A tryptophan lies on a β-strand of this target, with a phenylalanine and a histidine close by and acidic loops on either side. The target is a cold shock domain-containing protein from Actinomycetes, and the binder is a nanobody. Every structure here, and every claim about binding, comes from computation rather than measurement.

Target sequence: MADGNSTGRIDGVVEWFDAEQGWGALSSVETPGGCFVHFSAIATDGYRALAAGQRVRFVAEHLDFLQDGYSYRAVRVIPSELRGTQASSRNITSE

Starting nanobody: QVQLVESGGGLVQPGGSLRLSCAASGFFFNYMWMNWVRQPPGKGLEWVSDINADGDSTTYADSVEGRFTIIRDNDKKMVYLQMTSLKTEDTAVYYCARGRRMSRNGGVVAGLSYEGQGTQVTVSS

Backbone model:
């Protein structure tokens, strides 16, 4: 599945995303140092943006040289439903 | 490290032409809007032109439209400014900058990042 410098599909979390500039960073144990993400890599039909804390699955490419301080670039990002900080009332259960 | 290195400036007579170059490294150039901005003597920075990441959309300040052409080469990580019909009012230090201009009052370079020393263009008889 991985092609040369690419990972397979891995799990991660959005560290931050600047919607005006259209880019940010993902965090995963499989991409040490962080992973650059541009909005064009986001696999969605609608508005392409991410939110900090949002869970994602993604494919990353390892870079030969640091770019903006990152060794990885996201090739494709599949966002999950928002959890944690944005939906805390629905995620608090007592069963 | 992010680097932007401008070159190609010089002294030219009114009506002349110059081509400025900007060599980019250390950042994801192919994803970024690129810009030229300039600082005339004794004045603040003024935006000149931008080009989107794919190179298929360009815009220009009114004062340079029709005379200047912004071009990019994503394989070489270069941005160019082809200047023709130069006027004394074009005298300035020219900088390339990355990013999209923030949607505000125009003319201001808010939201742009410029790192280089710039290149001097002097249009004089």
């Amino acid at each position: 599945m991985a092609d040369g410098n690419s990972t397979g599909r891995i799990d991660g979390v959005v560290e931050w995303f600047d919607a005006e500039q259209g880019w940010g960073a993902l965090s995963s144990v499989e991409t040490p140092g962080g992973c650059f993400v541009h909005f064009s890599a986001i696999a969605t039909d609608g508005y392409r943006a991410l939110a900090a804390g949002q869970r994602v699955r993604f494919v990353a490419e390892h870079l030969d040289f640091l770019q903006d301080g990152y060794s990885y670039r996201a090739v494709r990002v599949i966002p999950s439903e928002l959890r944690g900080t944005q939906a805390s009332s629905r995620n608090i259960t007592s069963e | 490290q992010v680097q932007l290195v401008e070159s190609g400036g010089g002294l030219v007579q009114p009506g002349g032409s110059l081509r400025l170059s900007c060599a980019a490294s250390g950042f994801f150039f192919n994803y970024m809007w690129m810009n030229w901005v300039r600082q005339p003597p004794g004045k603040g920075l003024e935006w000149v032109s931008d080009i989107n990441a794919d190179g298929d959309s360009t815009t220009y300040a009114d004062s340079v439209e029709g005379r200047f052409t912004i071009i990019r080469d994503n394989d070489k990580k270069m941005v160019y400014l082809q200047m023709t019909s130069l006027k004394t009012e074009d005298t300035a230090v020219y900088y390339c900058a990355r990013g999209r201009r923030m949607s505000r009052n125009g003319g201001v370079v808010a939201g742009l990042s410029y790192e280089g020393q710039g290149t001097q263009v002097t249009v004089s008889s």

Numbering runs sequentially along each chain, without an antibody scheme. Each variant is built from the best design so far and compared with it.

The first variant changes phenylalanine 28 to serine in CDR1, the nanobody's first binding loop. Computed binding goes down. Neither version has a reliable docked position, so contacts cannot explain the difference, and the starting design stays.

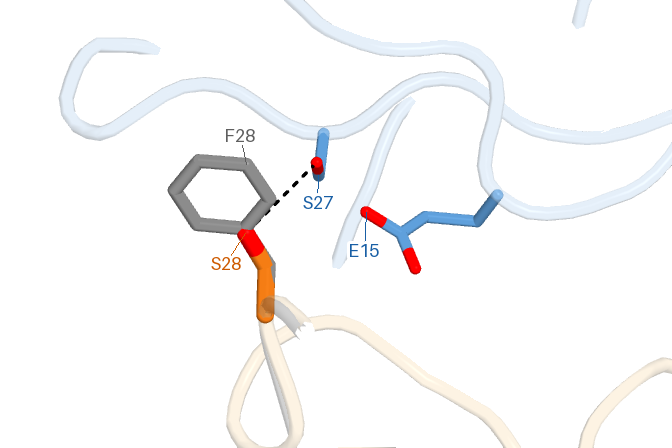
Phenylalanine 28 to serine, with the old binder laid onto the new pose, the old side chain gray, the new one orange, and target Glu15 and Ser27 blue. The close-ups each come from a single predicted structure, whose polar contacts are dashed; the text follows the consensus of the predictions, so the two can differ.

In the same loop, glycine 26 to lysine gives a predicted gain. The nanobody now settles into a defined position, with the backbone of Lys26 hydrogen bonded to that of target Asp68. Glycine could make this bond too, so lysine may help by restricting the loop or by bringing positive charge near an acidic patch. Lys26 is carried forward.

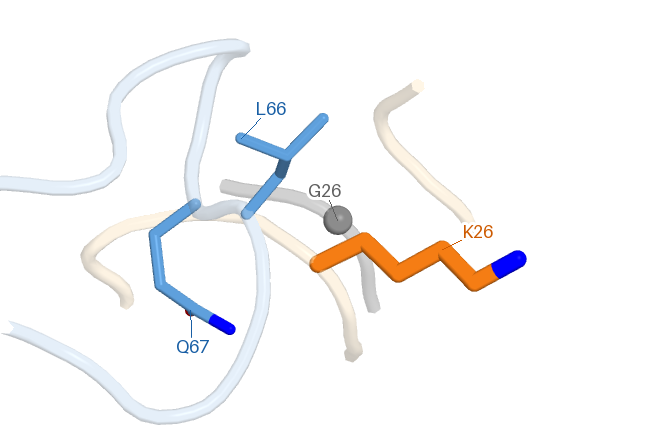
Glycine 26 to lysine, beside target Leu66 and Gln67.

Combining lysine 26 to asparagine with glycine 99 to glutamine and glycine 111 to leucine, both in the third binding loop, CDR3, is predicted to weaken binding greatly. The docking becomes uncertain, including the bond to target Asp68. Both glycines had grazed target Gln21, where larger residues may not fit.

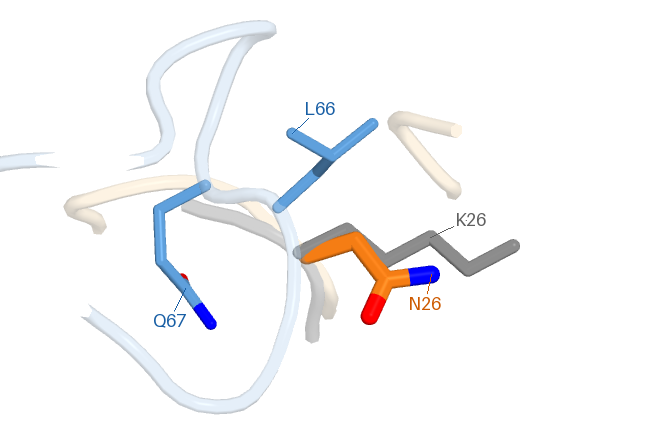
Lysine 26 to asparagine, beside target Leu66 and Gln67.

With tyrosine 31 to phenylalanine, methionine 32 to phenylalanine and methionine 102 to arginine, the modelled interaction gets stronger. In CDR3, Met102 had only brushed target Glu20 and Gln21, whereas the positively charged Arg102 forms salt bridges with target Asp18 and Glu20. In CDR1, Phe31 keeps tyrosine's packing against target Phe36 and His38 and its backbone hydrogen bond to His38, but leaves Arg73. Phe32, like the methionine, rests on target Trp23 and Phe36, a surface that plausibly suits a ring.

Nearby, binder Phe28 moves from target Phe36 to Phe65 and takes over from binder Phe27 in making a backbone bond to target Gln67, while Lys26 loses its bond to target Asp68. All three mutations are kept, though none can be credited alone.

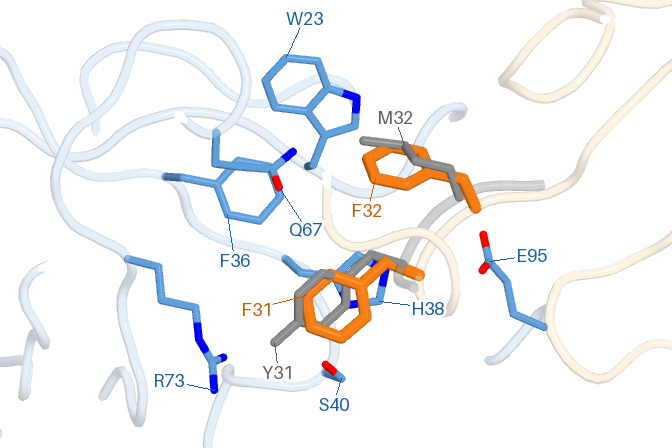
Tyrosine 31 and methionine 32 to phenylalanine, among target Trp23, Phe36, His38 and Arg73.

Changing lysine 26 to tyrosine and phenylalanine 27 to threonine brings a large predicted loss, and the nanobody can no longer be placed reliably. The old residues only skimmed the target loop from Phe65 to Gln67, so direct contacts explain little. They may instead support the shape of CDR1.

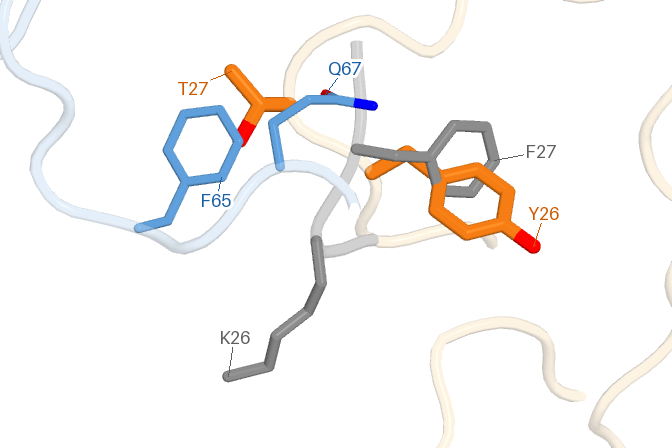
Lysine 26 to tyrosine and phenylalanine 27 to threonine, laid onto the earlier pose near target Phe65 and Gln67.

The next variant pairs phenylalanine 32 to methionine with arginine 102 to phenylalanine. Computed binding falls sharply. Met32 still lies against target Trp23 and Phe36, although the start of CDR1 reverts to its earlier contacts. Phe102 leans on target Glu20 and Gln21 but cannot replace the salt bridges, which is probably part of the cost.

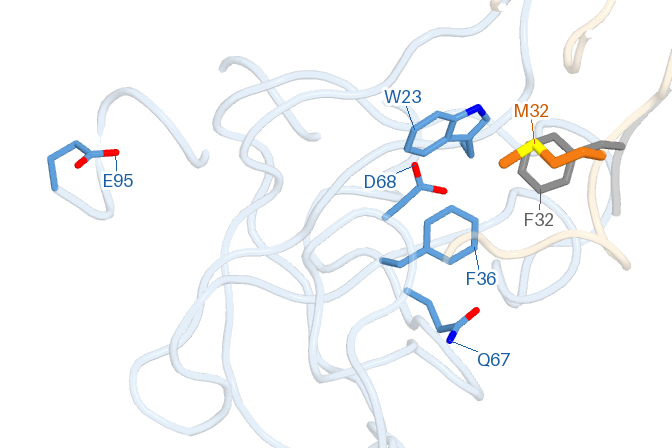
Phenylalanine 32 to methionine, with target Trp23 and Phe36.

Adding lysine 26 to glycine to that same pair, phenylalanine 32 to methionine and arginine 102 to phenylalanine, is also expected to make a far weaker binder than the best design so far. This time no dependable complex emerges. Arg102's charge is gone, and glycine may loosen CDR1 as well.

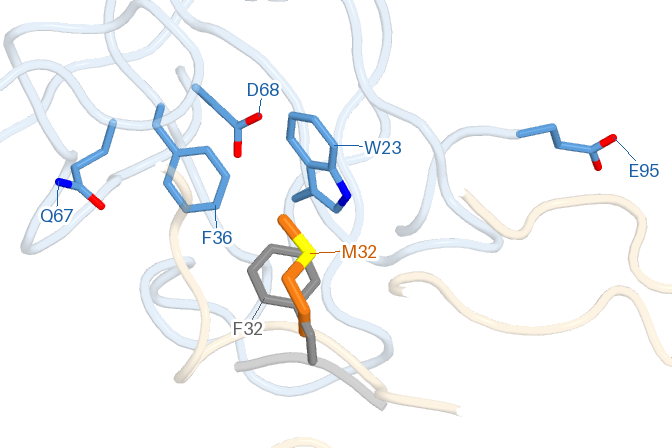
Phenylalanine 32 to methionine, near target Trp23, Phe36, Gln67 and Asp68.

After phenylalanine 31 to tyrosine and arginine 102 to serine, the modelled interaction gets much weaker. Tyr31 preserves the old contacts and adds a hydrogen bond to target Arg73, but Ser102 forms no salt bridges and merely grazes target Glu95. The nanobody shifts: its Arg101 meets target Gly22, Phe39 and Tyr47, while its Arg100 loses a backbone bond to target Gln21. The new contacts apparently do not make up for the lost ones.

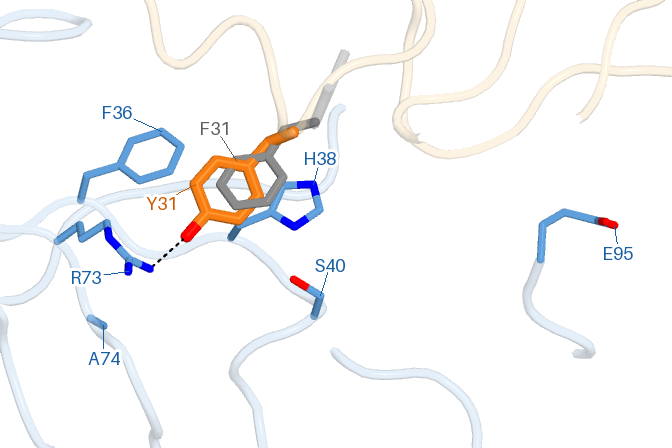
Phenylalanine 31 to tyrosine, with target Phe36, His38 and Arg73.

On its own, phenylalanine 32 to valine produces a large predicted loss and leaves the docking unresolved. Phenylalanine and methionine can both reach target Trp23 and Phe36, and the short, branched valine probably cannot.

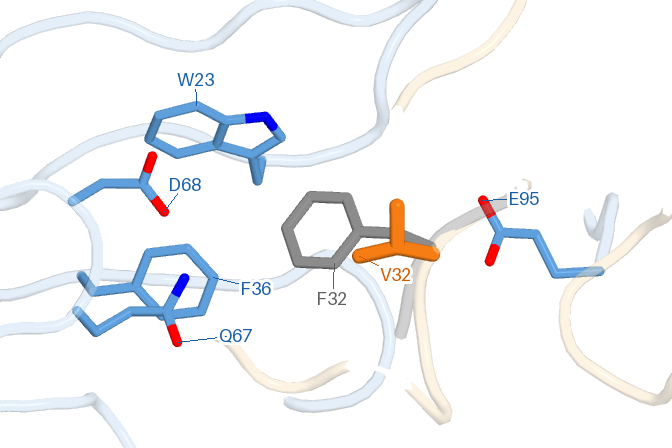
Phenylalanine 32 to valine, laid onto the earlier pose beside target Trp23 and Phe36.

Phenylalanine 28 to tyrosine with glycine 111 to asparagine sends computed binding far down, and no clear placement survives. Phe28 had nestled among target Leu63, Phe65, Gln67 and Arg73, and Gly111 had made a backbone hydrogen bond to target Gln21. Either the added hydroxyl or the new side chain at 111 could crowd its neighbours.

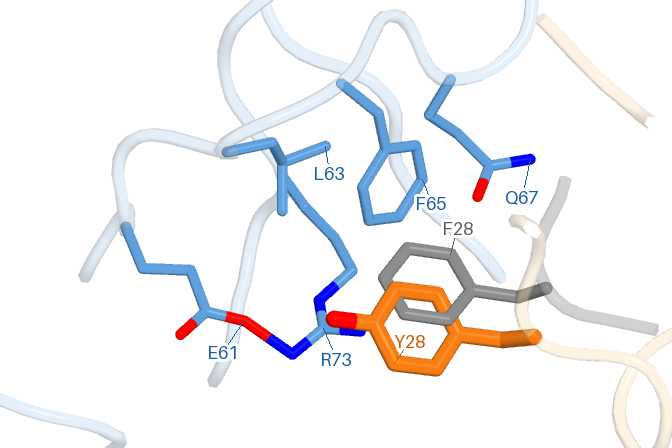
Phenylalanine 28 to tyrosine, among target Leu63, Phe65, Gln67 and Arg73.

Arginine 98 to histidine, again with glycine 111 to asparagine, is predicted to weaken binding severely, and the docking is again uncertain. At the base of CDR3, Arg98 had formed a salt bridge with target Asp68, which a shorter, mostly neutral histidine is unlikely to sustain. Asn111 could equally be responsible.

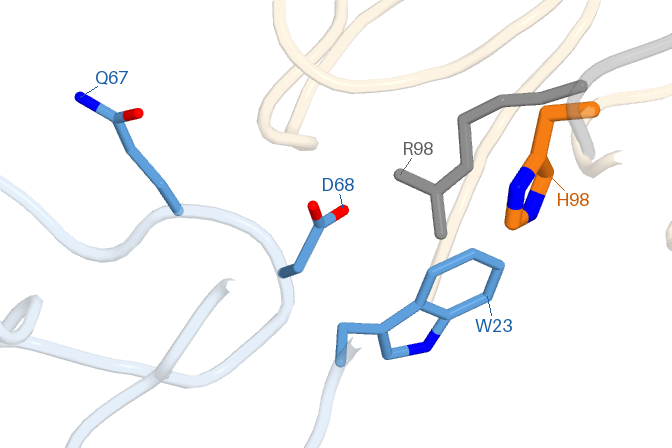
Arginine 98 to histidine, near target Trp23, Gln67 and Asp68.

A variant with phenylalanines 31 and 32 to tryptophan and arginine 100 to asparagine is expected to be a much weaker binder. It finds no convincing position on the target. The larger rings may overfill the space over target Trp23, Phe36 and His38, or Asn100 may disturb the backbone bond to target Gln21.

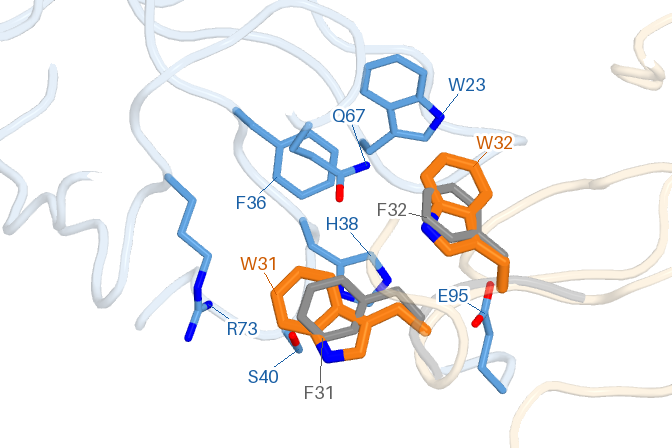
Phenylalanines 31 and 32 to tryptophan, laid onto the earlier pose by target Trp23, Phe36 and His38.

Phenylalanine 31 to tyrosine together with arginine 100 to glycine gives a steep predicted loss, with no trustworthy complex. Tyrosine has fitted against target Phe36 and His38 before, so suspicion leans toward Gly100, which may loosen the backbone that bonded to target Gln21. The variant does not separate the two.

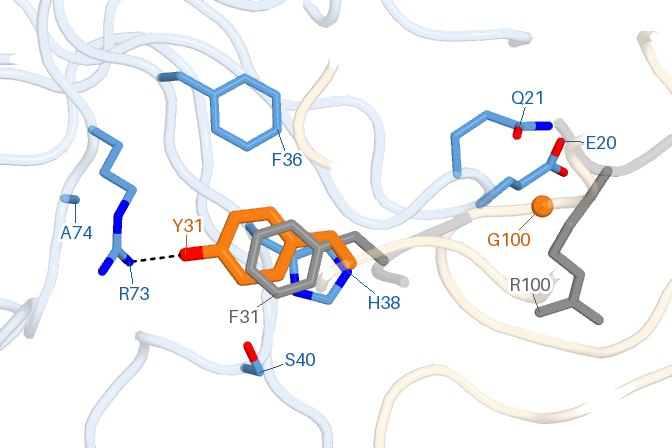
Phenylalanine 31 to tyrosine and arginine 100 to glycine, with target Glu20, Gln21, Phe36 and His38.

Within CDR3, arginine 101 to glycine and glycine 106 to serine make computed binding go up. Arg101 had no lasting contact, whereas the backbone of Gly101 hydrogen bonds to target His38 and to the backbone of target Gln21, perhaps because a smaller residue lets the loop come closer. Position 106 makes no consistent contact either way, though it could influence the loop's shape.

The neighbours adjust too. Binder Arg100 trades its backbone bond to target Gln21 for packing against Glu20 and Gln21. Arg102 gives up target Asp18 and bonds to the backbone of Ala19, and binder Phe32 leaves target Phe36. Both mutations are carried forward.

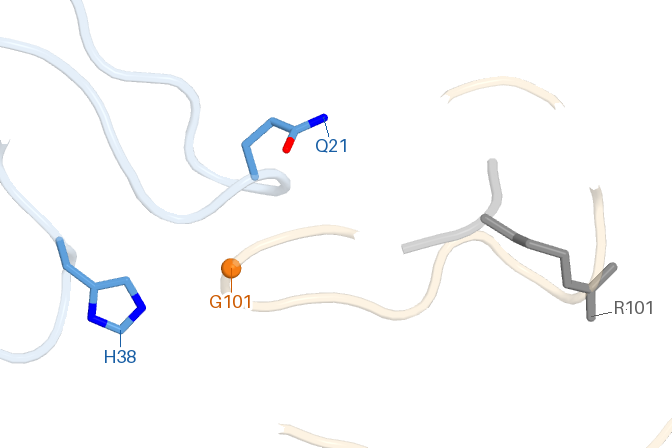
Arginine 101 to glycine, with the old binder laid onto the new pose near target Gln21 and His38.

Arginine 102 to phenylalanine, now tried alone, makes the modelled interaction far weaker, and the docking loses definition. Arg102 had hydrogen bonded to the target backbone at Ala19, Gln21 and Arg48, lain against target Phe39 and Tyr47, and bonded to Tyr47 as well. A phenyl ring can pack, but it lacks the hydrogen bond donors this spot seems to need.

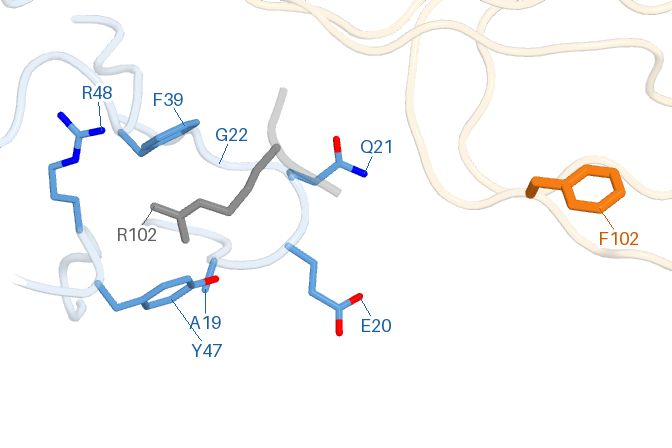
Arginine 102 to phenylalanine, laid onto the earlier pose among target Ala19, Phe39, Tyr47 and Arg48.

Glycine 101 to serine with serine 103 to lysine brings a large predicted loss. Ser101 still bonds to target Gln21 but no longer to His38. Ser103 had packed against target Glu20 and paired with its backbone, whereas Lys103 only brushes Glu20 and Tyr47. Binder Arg100 also loses its packing on Glu20. Close fit appears to matter more here than another positive charge.

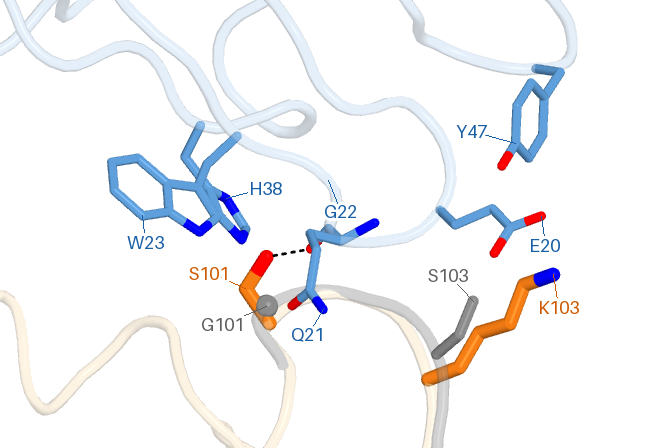
Glycine 101 to serine and serine 103 to lysine, with target Glu20, Gln21, His38 and Tyr47.

The best design overall carries Lys26, Phe31, Phe32, Gly101, Arg102 and Ser106. Its interface is confidently modelled, and it is expected to be a far stronger binder than the start.

Final nanobody: QVQLVESGGGLVQPGGSLRLSCAASKFFFNFFWMNWVRQPPGKGLEWVSDINADGDSTTYADSVEGRFTIIRDNDKKMVYLQMTSLKTEDTAVYYCARGRGRSRNSGVVAGLSYEGQGTQVTVSS

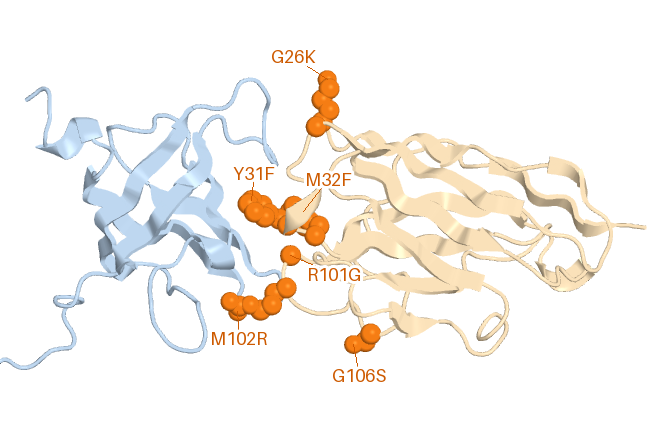
The final complex, with the target pale blue, the binder pale orange and the side chains that differ from the start as orange spheres.

Against this target, the predictions favor phenylalanines in CDR1: Phe28 by target Leu63 and Phe65, Phe31 on target Phe36 and His38, and Phe32 on target Trp23. Binder Lys26 is favored too, despite little direct contact. In CDR3 they favor Arg98 and Arg100 for salt bridges to target Asp68 and Glu20, and Arg102 for both packing and hydrogen bonding around target Phe39 and Tyr47. Small residues, glycine at 101 and serine at 103, seem to let the loop pair with the target backbone at Glu20 and Gln21.

The clearest things to avoid are valine at 32, phenylalanine at 102 and, on the evidence of the starting design, serine at 28. The predictions also disfavor tryptophans at 31 and 32 and added bulk at 99, 101, 103 or 111, although those mutations appear only in combinations.